Mutating a minibinder against a Bacillus cereus protein

The starting design is an 80-residue minibinder that lays its first strand alongside a strand of its target, the UPF0291 protein BCE33L1708 from Bacillus cereus. All structures and binding outcomes here are computed, not measured.

Target: MKNILFRINELSKKEKATGLTVDEKQEQQMLRQNYTQTFRGSLDSILLNTKIVDQNGLNVTPAALQDAQIRLKLSK

Starting binder: SNNDSDYANIIRIRPAGDLREYTLLSMGVRVRIIVRVRTDTSELIEMEGDPERARMLSGRLAIIASALEKGPAAMKALLQ

Folding the sequences together gives this model.
């Protein structure tokens, strides 16, 4: 979901414009740390949520990746 | 439930003469690289959005693009 990224960007804009309160700085640090750990944890996580298209919009996602994406959806 | 809203990110591949152009769109960030397959090298040519996220995503896009250009075995290895 986009909520964490929206809040990170919102705080960054506020920091540049007016500065952040102590609570907002702590929130920013926590959100950035959690977001960074998510990306460090898995390149697969990005790929599993990615559609790959050509210049005509045709889905050209490789079969191995499509299989992994389908398995993720079915693994509940 | 399997529609475009199930994907957080999009990678577009476009021919660029003897090279390939990859664009990654991810949650308000856009990065674009040019890939030279013969030397397995890439160059970042565009970033929009938060600079810290854009730099991280450009590195990941280069790794993903390299696997895409090398073929199915490289993609399988990347996913493990």
């Amino acid at each position: 979901m986009k909520n964490i990224l929206f809040r990170i960007n919102e705080l960054s804009k506020k920091e540049k414009a007016t500065g952040l309160t102590v609570d907002e700085k702590q929130e920013q640090q926590m959100l950035r740390q959690n977001y960074t750990q998510t990306f460090r944890g898995s390149l697969d996580s990005i790929l599993l949520n990615t559609k790959i298209v050509d210049q005509n919009g045709l889905n050209v996602t490789p079969a191995a990746l499509q299989d992994a994406q389908i398995r993720l959806k079915l693994s509940k | 439930s399997n529609n475009d809203s199930d994907y957080a990110n999009i990678i577009r591949i476009r021919p660029a003469g003897d090279l390939r152009e990859y664009t990654l769109l991810s949650m308000g960030v856009r990065v674009r690289i040019i890939v030279r397959v013969r030397t397995d090298t890439s160059e970042l040519i565009e970033m929009e959005g938060d600079p810290e996220r854009a730099r991280m995503l450009s590195g990941r896009l280069a790794i993903i693009a390299s696997a895409l250009e090398k073929g199915p075995a490289a993609m399988k290895a990347l996913l493990q």

Binder N9, I11 and I13 make backbone hydrogen bonds along target N49 to Q55. The binder's two helices cover a largely nonpolar surface that includes target F39, L43, I46, L47 and L65. Each variant mutates the parent sequence, meaning the best binder so far, and is compared with it.

1. The binder takes M to G at position 27, V to T at 29 and R to I at 60. Only R60 has steady contacts, with target L43 and I46. The predicted outcome is no real change, so the parent stays. I60 keeps both contacts and adds target S42, without a net benefit in this combination.

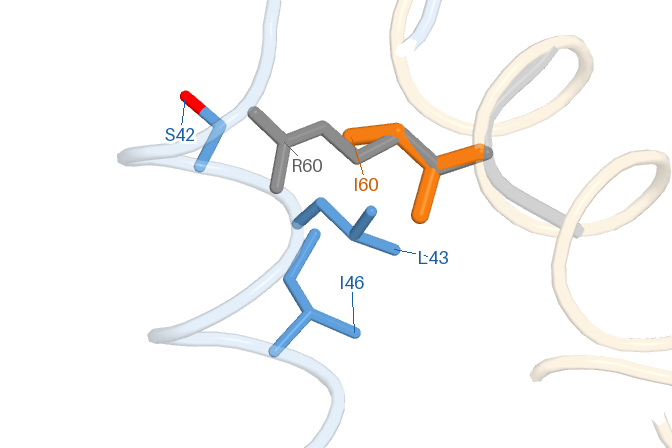
R to I at position 60, with the old side chain gray, the new one orange, and target S42, L43 and I46 blue. Throughout, dashed lines are the polar contacts of just the one model drawn; the text goes by what most predictions agree on, which may be fewer bonds.

2. This variant has A to P at position 8, P to R at 15 and M to G at 27. A8 makes a backbone bond with target N49, P15 leans on target Q55, and M27 has no lasting contact. Predicted affinity matches the parent's, so nothing is kept. Proline, lacking an amide hydrogen, now just rests against N49, while R15 gains a backbone bond to Q55, perhaps an even trade.

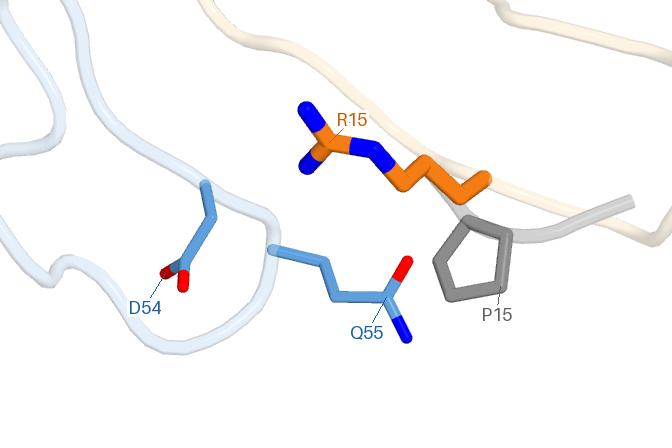
P to R at position 15, with target D54 and Q55.

3. Next come A to P at position 8, R to I at 60 and K to R at 76. The old residues meet target N49, L43 and I46, and A64, respectively. My read is a predicted gain, and this becomes the parent sequence. The pose shifts: I60 sits among target F39, S42, L43 and I46, and binder D40 forms a salt bridge with target R32. Isoleucine plausibly suits this greasy patch, though it brought no net gain in variant 1.

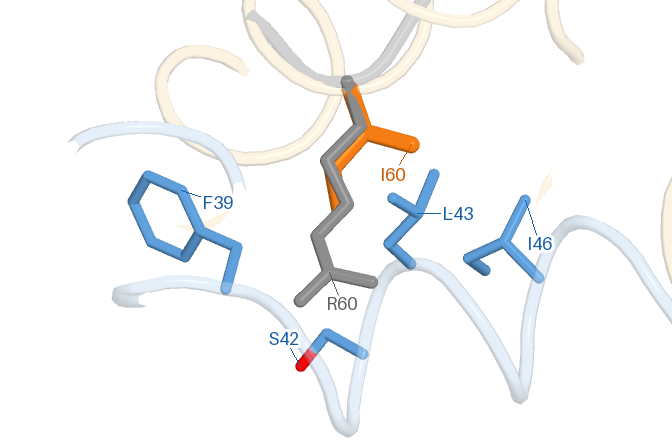
R to I at position 60, with target F39, S42, L43 and I46.

4. The mutations are S to A at position 42 and G to M at 59. Binder S42 grazes target N9, and G59 grazes target L5 and Y35. The computed outcome is probably a decline. M59 reaches target F39, but the salt bridge to target R32 disappears, which may outweigh the added packing.

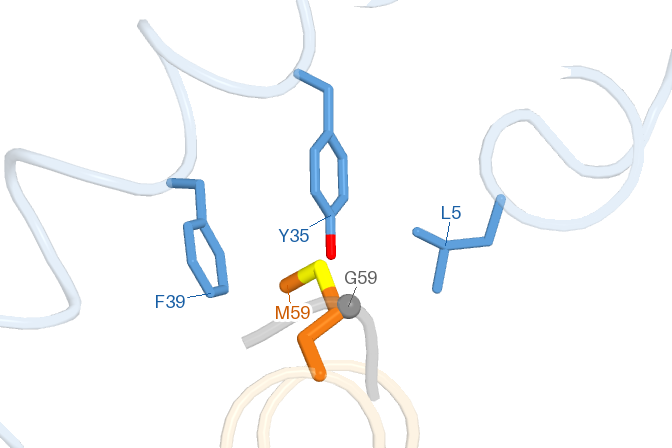
G to M at position 59, with target L5, Y35 and F39.

5. This variant carries R to N at position 36, M to A at 47 and R to K at 55. R36 lies near the like-charged target K16, R55 brushes target Y35, and M47 has no steady partner. Modelled affinity is about level, and the parent stays. None of the new residues holds a contact, suggesting these positions contribute little.

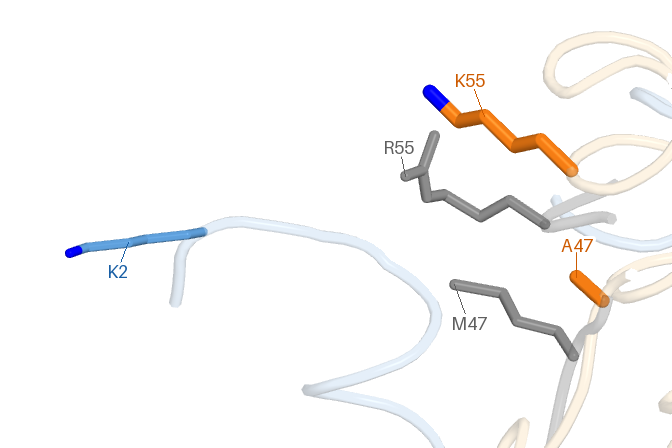
R to K at position 55 and M to A at 47, with target K2.

6. Consider P to K at position 15 and R to K at 76, where P15 rests on target Q55 and R76 skims target A64. I read the prediction as a probable loss. K15 makes a backbone bond to Q55, K76 has no stable contact, and the bridge to target R32 is again missing, a possible cause.

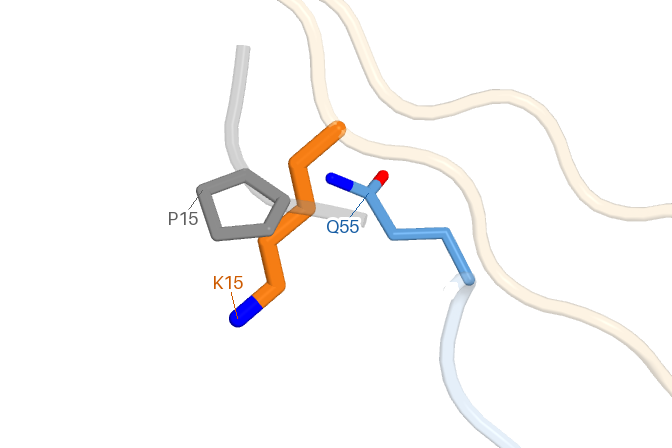
P to K at position 15, with target Q55.

7. The binder gets N to Y at position 9, S to T at 42 and L to I at 78. Binder N9 hydrogen-bonds to target N49, T50 and K51, position 42 grazes target N9, and L78 touches target L47. Predicted binding declines. Y9 keeps the strand pairing but loses asparagine's side-chain bonds, and binder Y7 and P8 lose packing. That loosening may be responsible, since I78 still meets L47 and T42 gains a backbone bond.

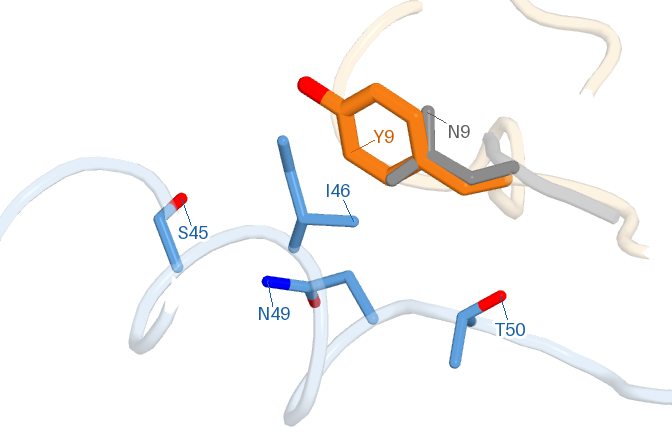
N to Y at position 9, with target S45, I46, N49 and T50.

8. This variant combines I to Y at position 11, S to Q at 42 and R to D at 55. I11 lies against target T50 and I52 and pairs with target K51 and V53, while the other two make only glancing contact. Predicted affinity falls sharply. No reliable pose emerges, so contacts cannot explain it, though tyrosine may be too bulky for the paired strands.

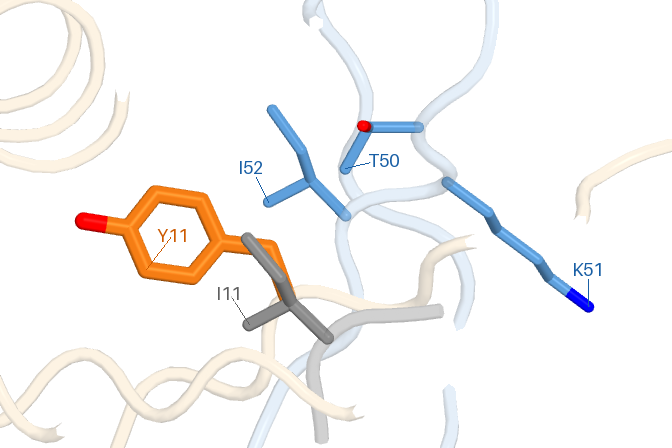
I to Y at position 11, with target T50, K51 and I52.

9. Now take I to H at position 13 and S to Y at 42. I13 touches target I52 and pairs with target V53 and Q55, while binder S42 brushes target N9. My read is a slight predicted gain, making this the parent sequence. H13 retains only the V53 pairing, but binder Y42 and D40 make backbone bonds to target N9 and S12, which may compensate.

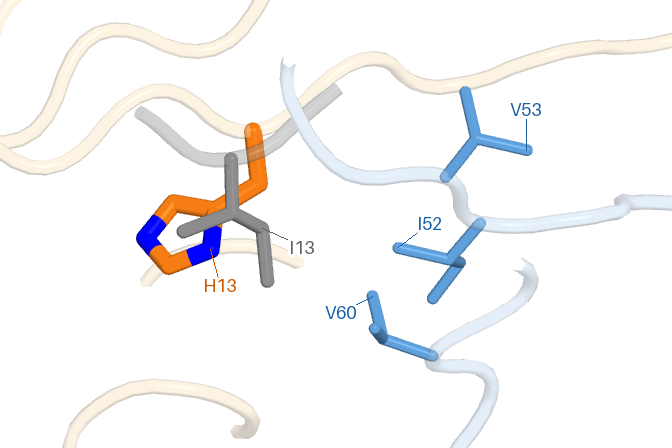
I to H at position 13, with target I52, V53 and V60.

10. The changes are H to I at position 13, M to E at 27 and V to F at 35. H13 pairs with target V53, M27 now touches target I46, and V35 has no steady partner. The computed outcome is a slight decline. I13 recovers its earlier contacts and F35 grazes target R32. The cost may lie in lost contacts with I46 and a broken salt bridge between binder D4 and target K51.

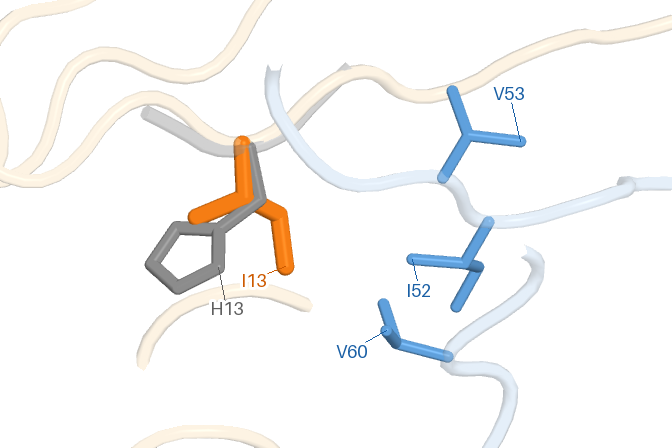
H to I at position 13, with target I52, V53 and V60.

11. This variant has H to I at position 13, P to R at 15 and G to M at 59. H13 pairs with target V53, P15 has no lasting contact, and G59 skims target Y35 and F39. Predicted affinity rises, and all three enter the parent sequence. I13 regains target I52, both I13 and R15 bond to target Q55, and M59 nestles against target L5, Y35 and F39. Methionine packs more fully than in variant 4, so its value may depend on context.

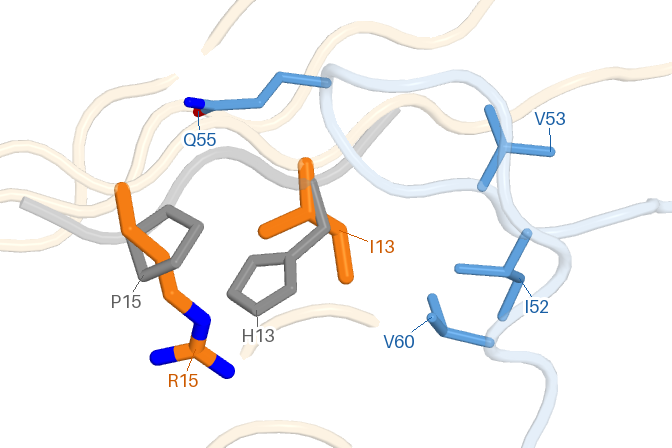
H to I at position 13 and P to R at 15, with target I52, V53, Q55 and V60.

12. Next are I to V at position 63 and L to H at 79. I63 covers target Y35, T36, F39 and L43, and L79 covers target L47, A64, L65 and A68. I read this as a large predicted loss. V63 lets go of T36 and L43, while H79 trades L47 and A64 for target L48. A shorter side chain and a more polar one probably fit these surfaces poorly, though their effects cannot be separated.

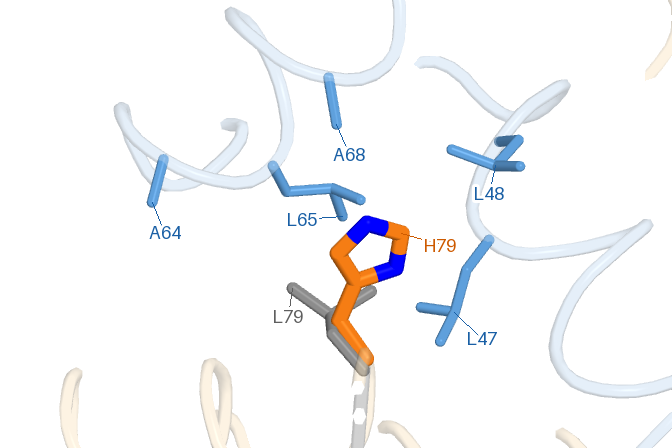
L to H at position 79, with target L47, L48, A64, L65 and A68.

13. The binder takes M to S at position 59 and K to S at 70. M59 lies against target L5, Y35 and F39, and K70 sits near the like-charged target R32. The predicted result is weaker binding. S59 still meets both aromatic rings but not L5, so lost nonpolar bulk may outweigh any relief from repulsion.

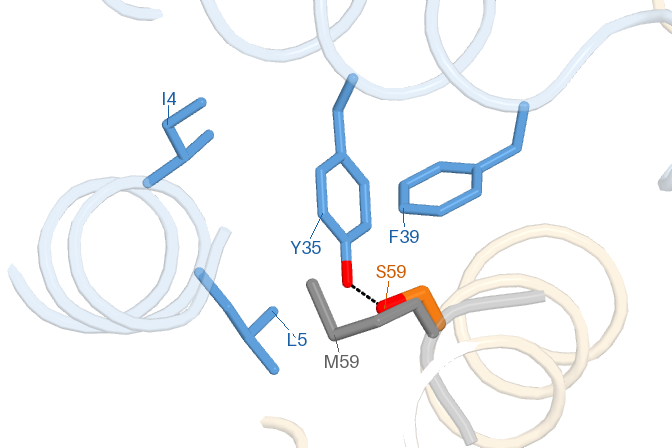
M to S at position 59, with target I4, L5, Y35 and F39.

14. This variant carries M to E at position 27, M to P at 59 and A to K at 77. M27 grazes target I46, M59 covers target L5, Y35 and F39, and A77 has no steady partner. Modelled affinity is about unchanged, so the parent stays. E27 and K77 hold no contacts, while P59 meets target M1, Y35 and F39, suggesting another nonpolar residue can serve here.

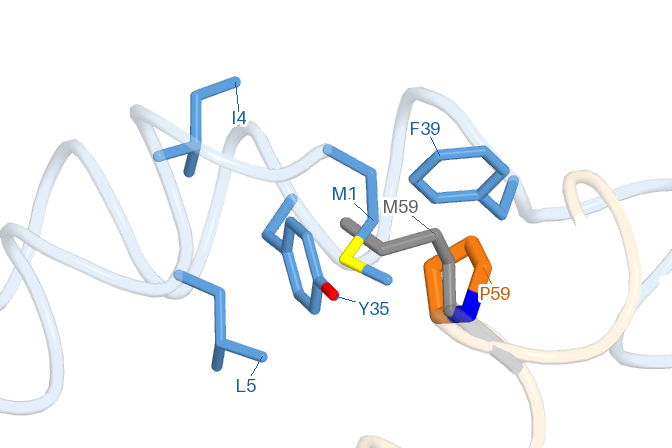
M to P at position 59, with target M1, I4, L5, Y35 and F39.

15. Consider D to Y at position 40 and T to A at 41. D40 bonds to target S12 and bridges to target R32, while T41 rests on target N9 and K13. My read is a loss in predicted affinity. Neither replacement keeps a steady contact, probably because tyrosine lacks the charge and alanine the reach.

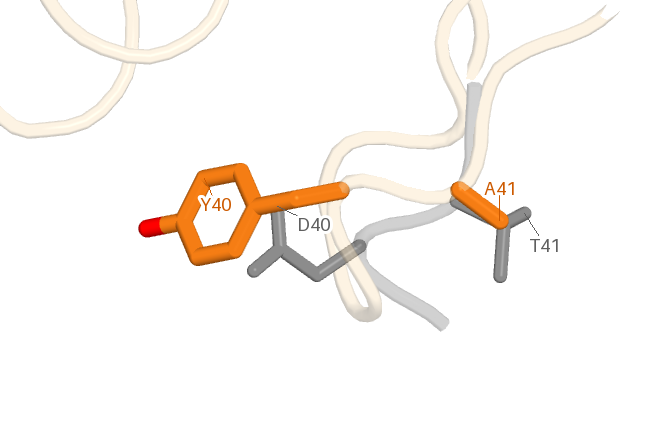
D to Y at position 40 and T to A at 41, with no target residue near enough to draw.

16. The mutations are R to K at position 15, Y to W at 42 and M to R at 59. R15 and Y42 make backbone bonds to target Q55 and N9, and M59 covers target L5, Y35 and F39. Computed binding declines. K15 keeps its bond, W42 loses contact, and R59 bonds to Y35 but packs only against F39. A charge on this nonpolar patch, or the larger ring at 42, could be responsible.

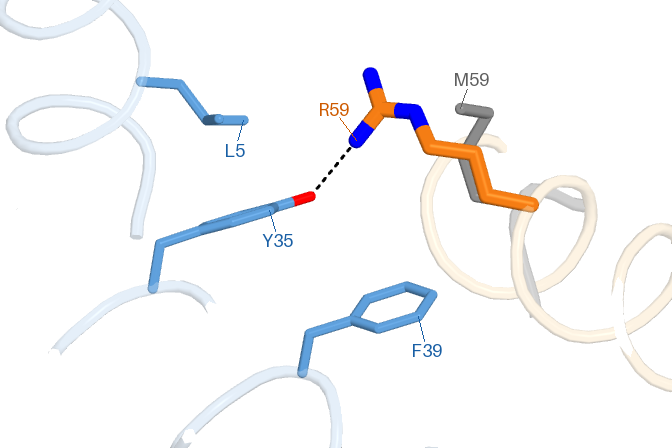
M to R at position 59, with target L5, Y35 and F39.

17. This variant has S to G at position 1, R to S at 14 and Y to W at 42. S1 has no steady partner, R14 leans on target Q55, and Y42 bonds to target N9. Predicted affinity drops far below the parent's. S14 only brushes Q55, W42 moves onto target R32, and the bonds to target N9 and S12 vanish. As in variant 16, tryptophan may displace this strand, though it is never tested alone.

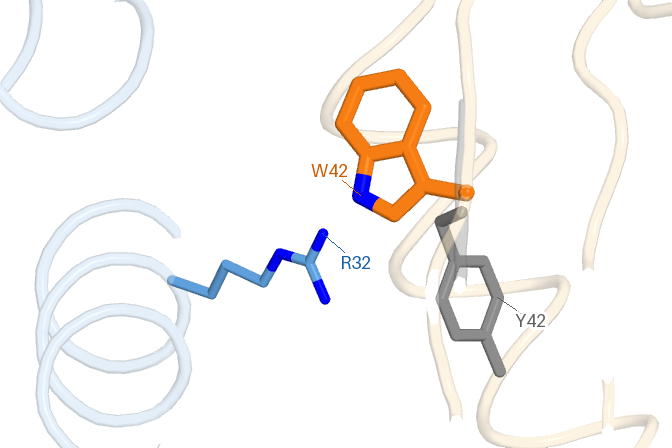
Y to W at position 42, with target R32.

The best design is variant 11, predicted to bind far better than the start, with a confidently modelled interface. It carries A to P at position 8, P to R at 15, S to Y at 42, G to M at 59, R to I at 60 and K to R at 76.

Final binder: SNNDSDYPNIIRIRRAGDLREYTLLSMGVRVRIIVRVRTDTYELIEMEGDPERARMLSMILAIIASALEKGPAAMRALLQ

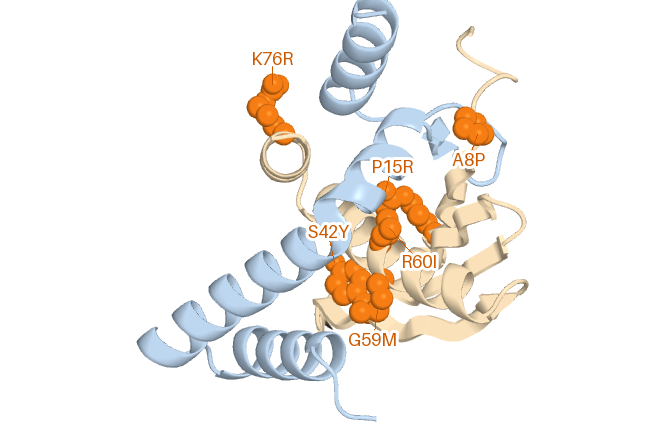
The final complex, with the target pale blue, the binder pale orange and side chains that differ from the start as orange spheres.

What does this target want? The predictions favor a binder strand paired with target N49 to Q55, with hydrogen-bonding asparagine at binder position 9 and isoleucine at 11. Variants with tyrosine at either site fare worse, while positions 13 and 15 appear more tolerant.

They also favor nonpolar side chains against the target's helices: binder I60, I63 and I64 across target Y35 to L47, methionine or proline at 59, and leucine at 79 between target L47 and L65. Serine or arginine at 59, and a shortened 63 together with a polar 79, all accompany predicted losses.

Finally, they favor keeping binder D40 to pair its negative charge with target R32, and T41 and Y42 beside target N9, while avoiding tryptophan at 42. Because every variant changes several residues, each of these preferences is an inference from combinations.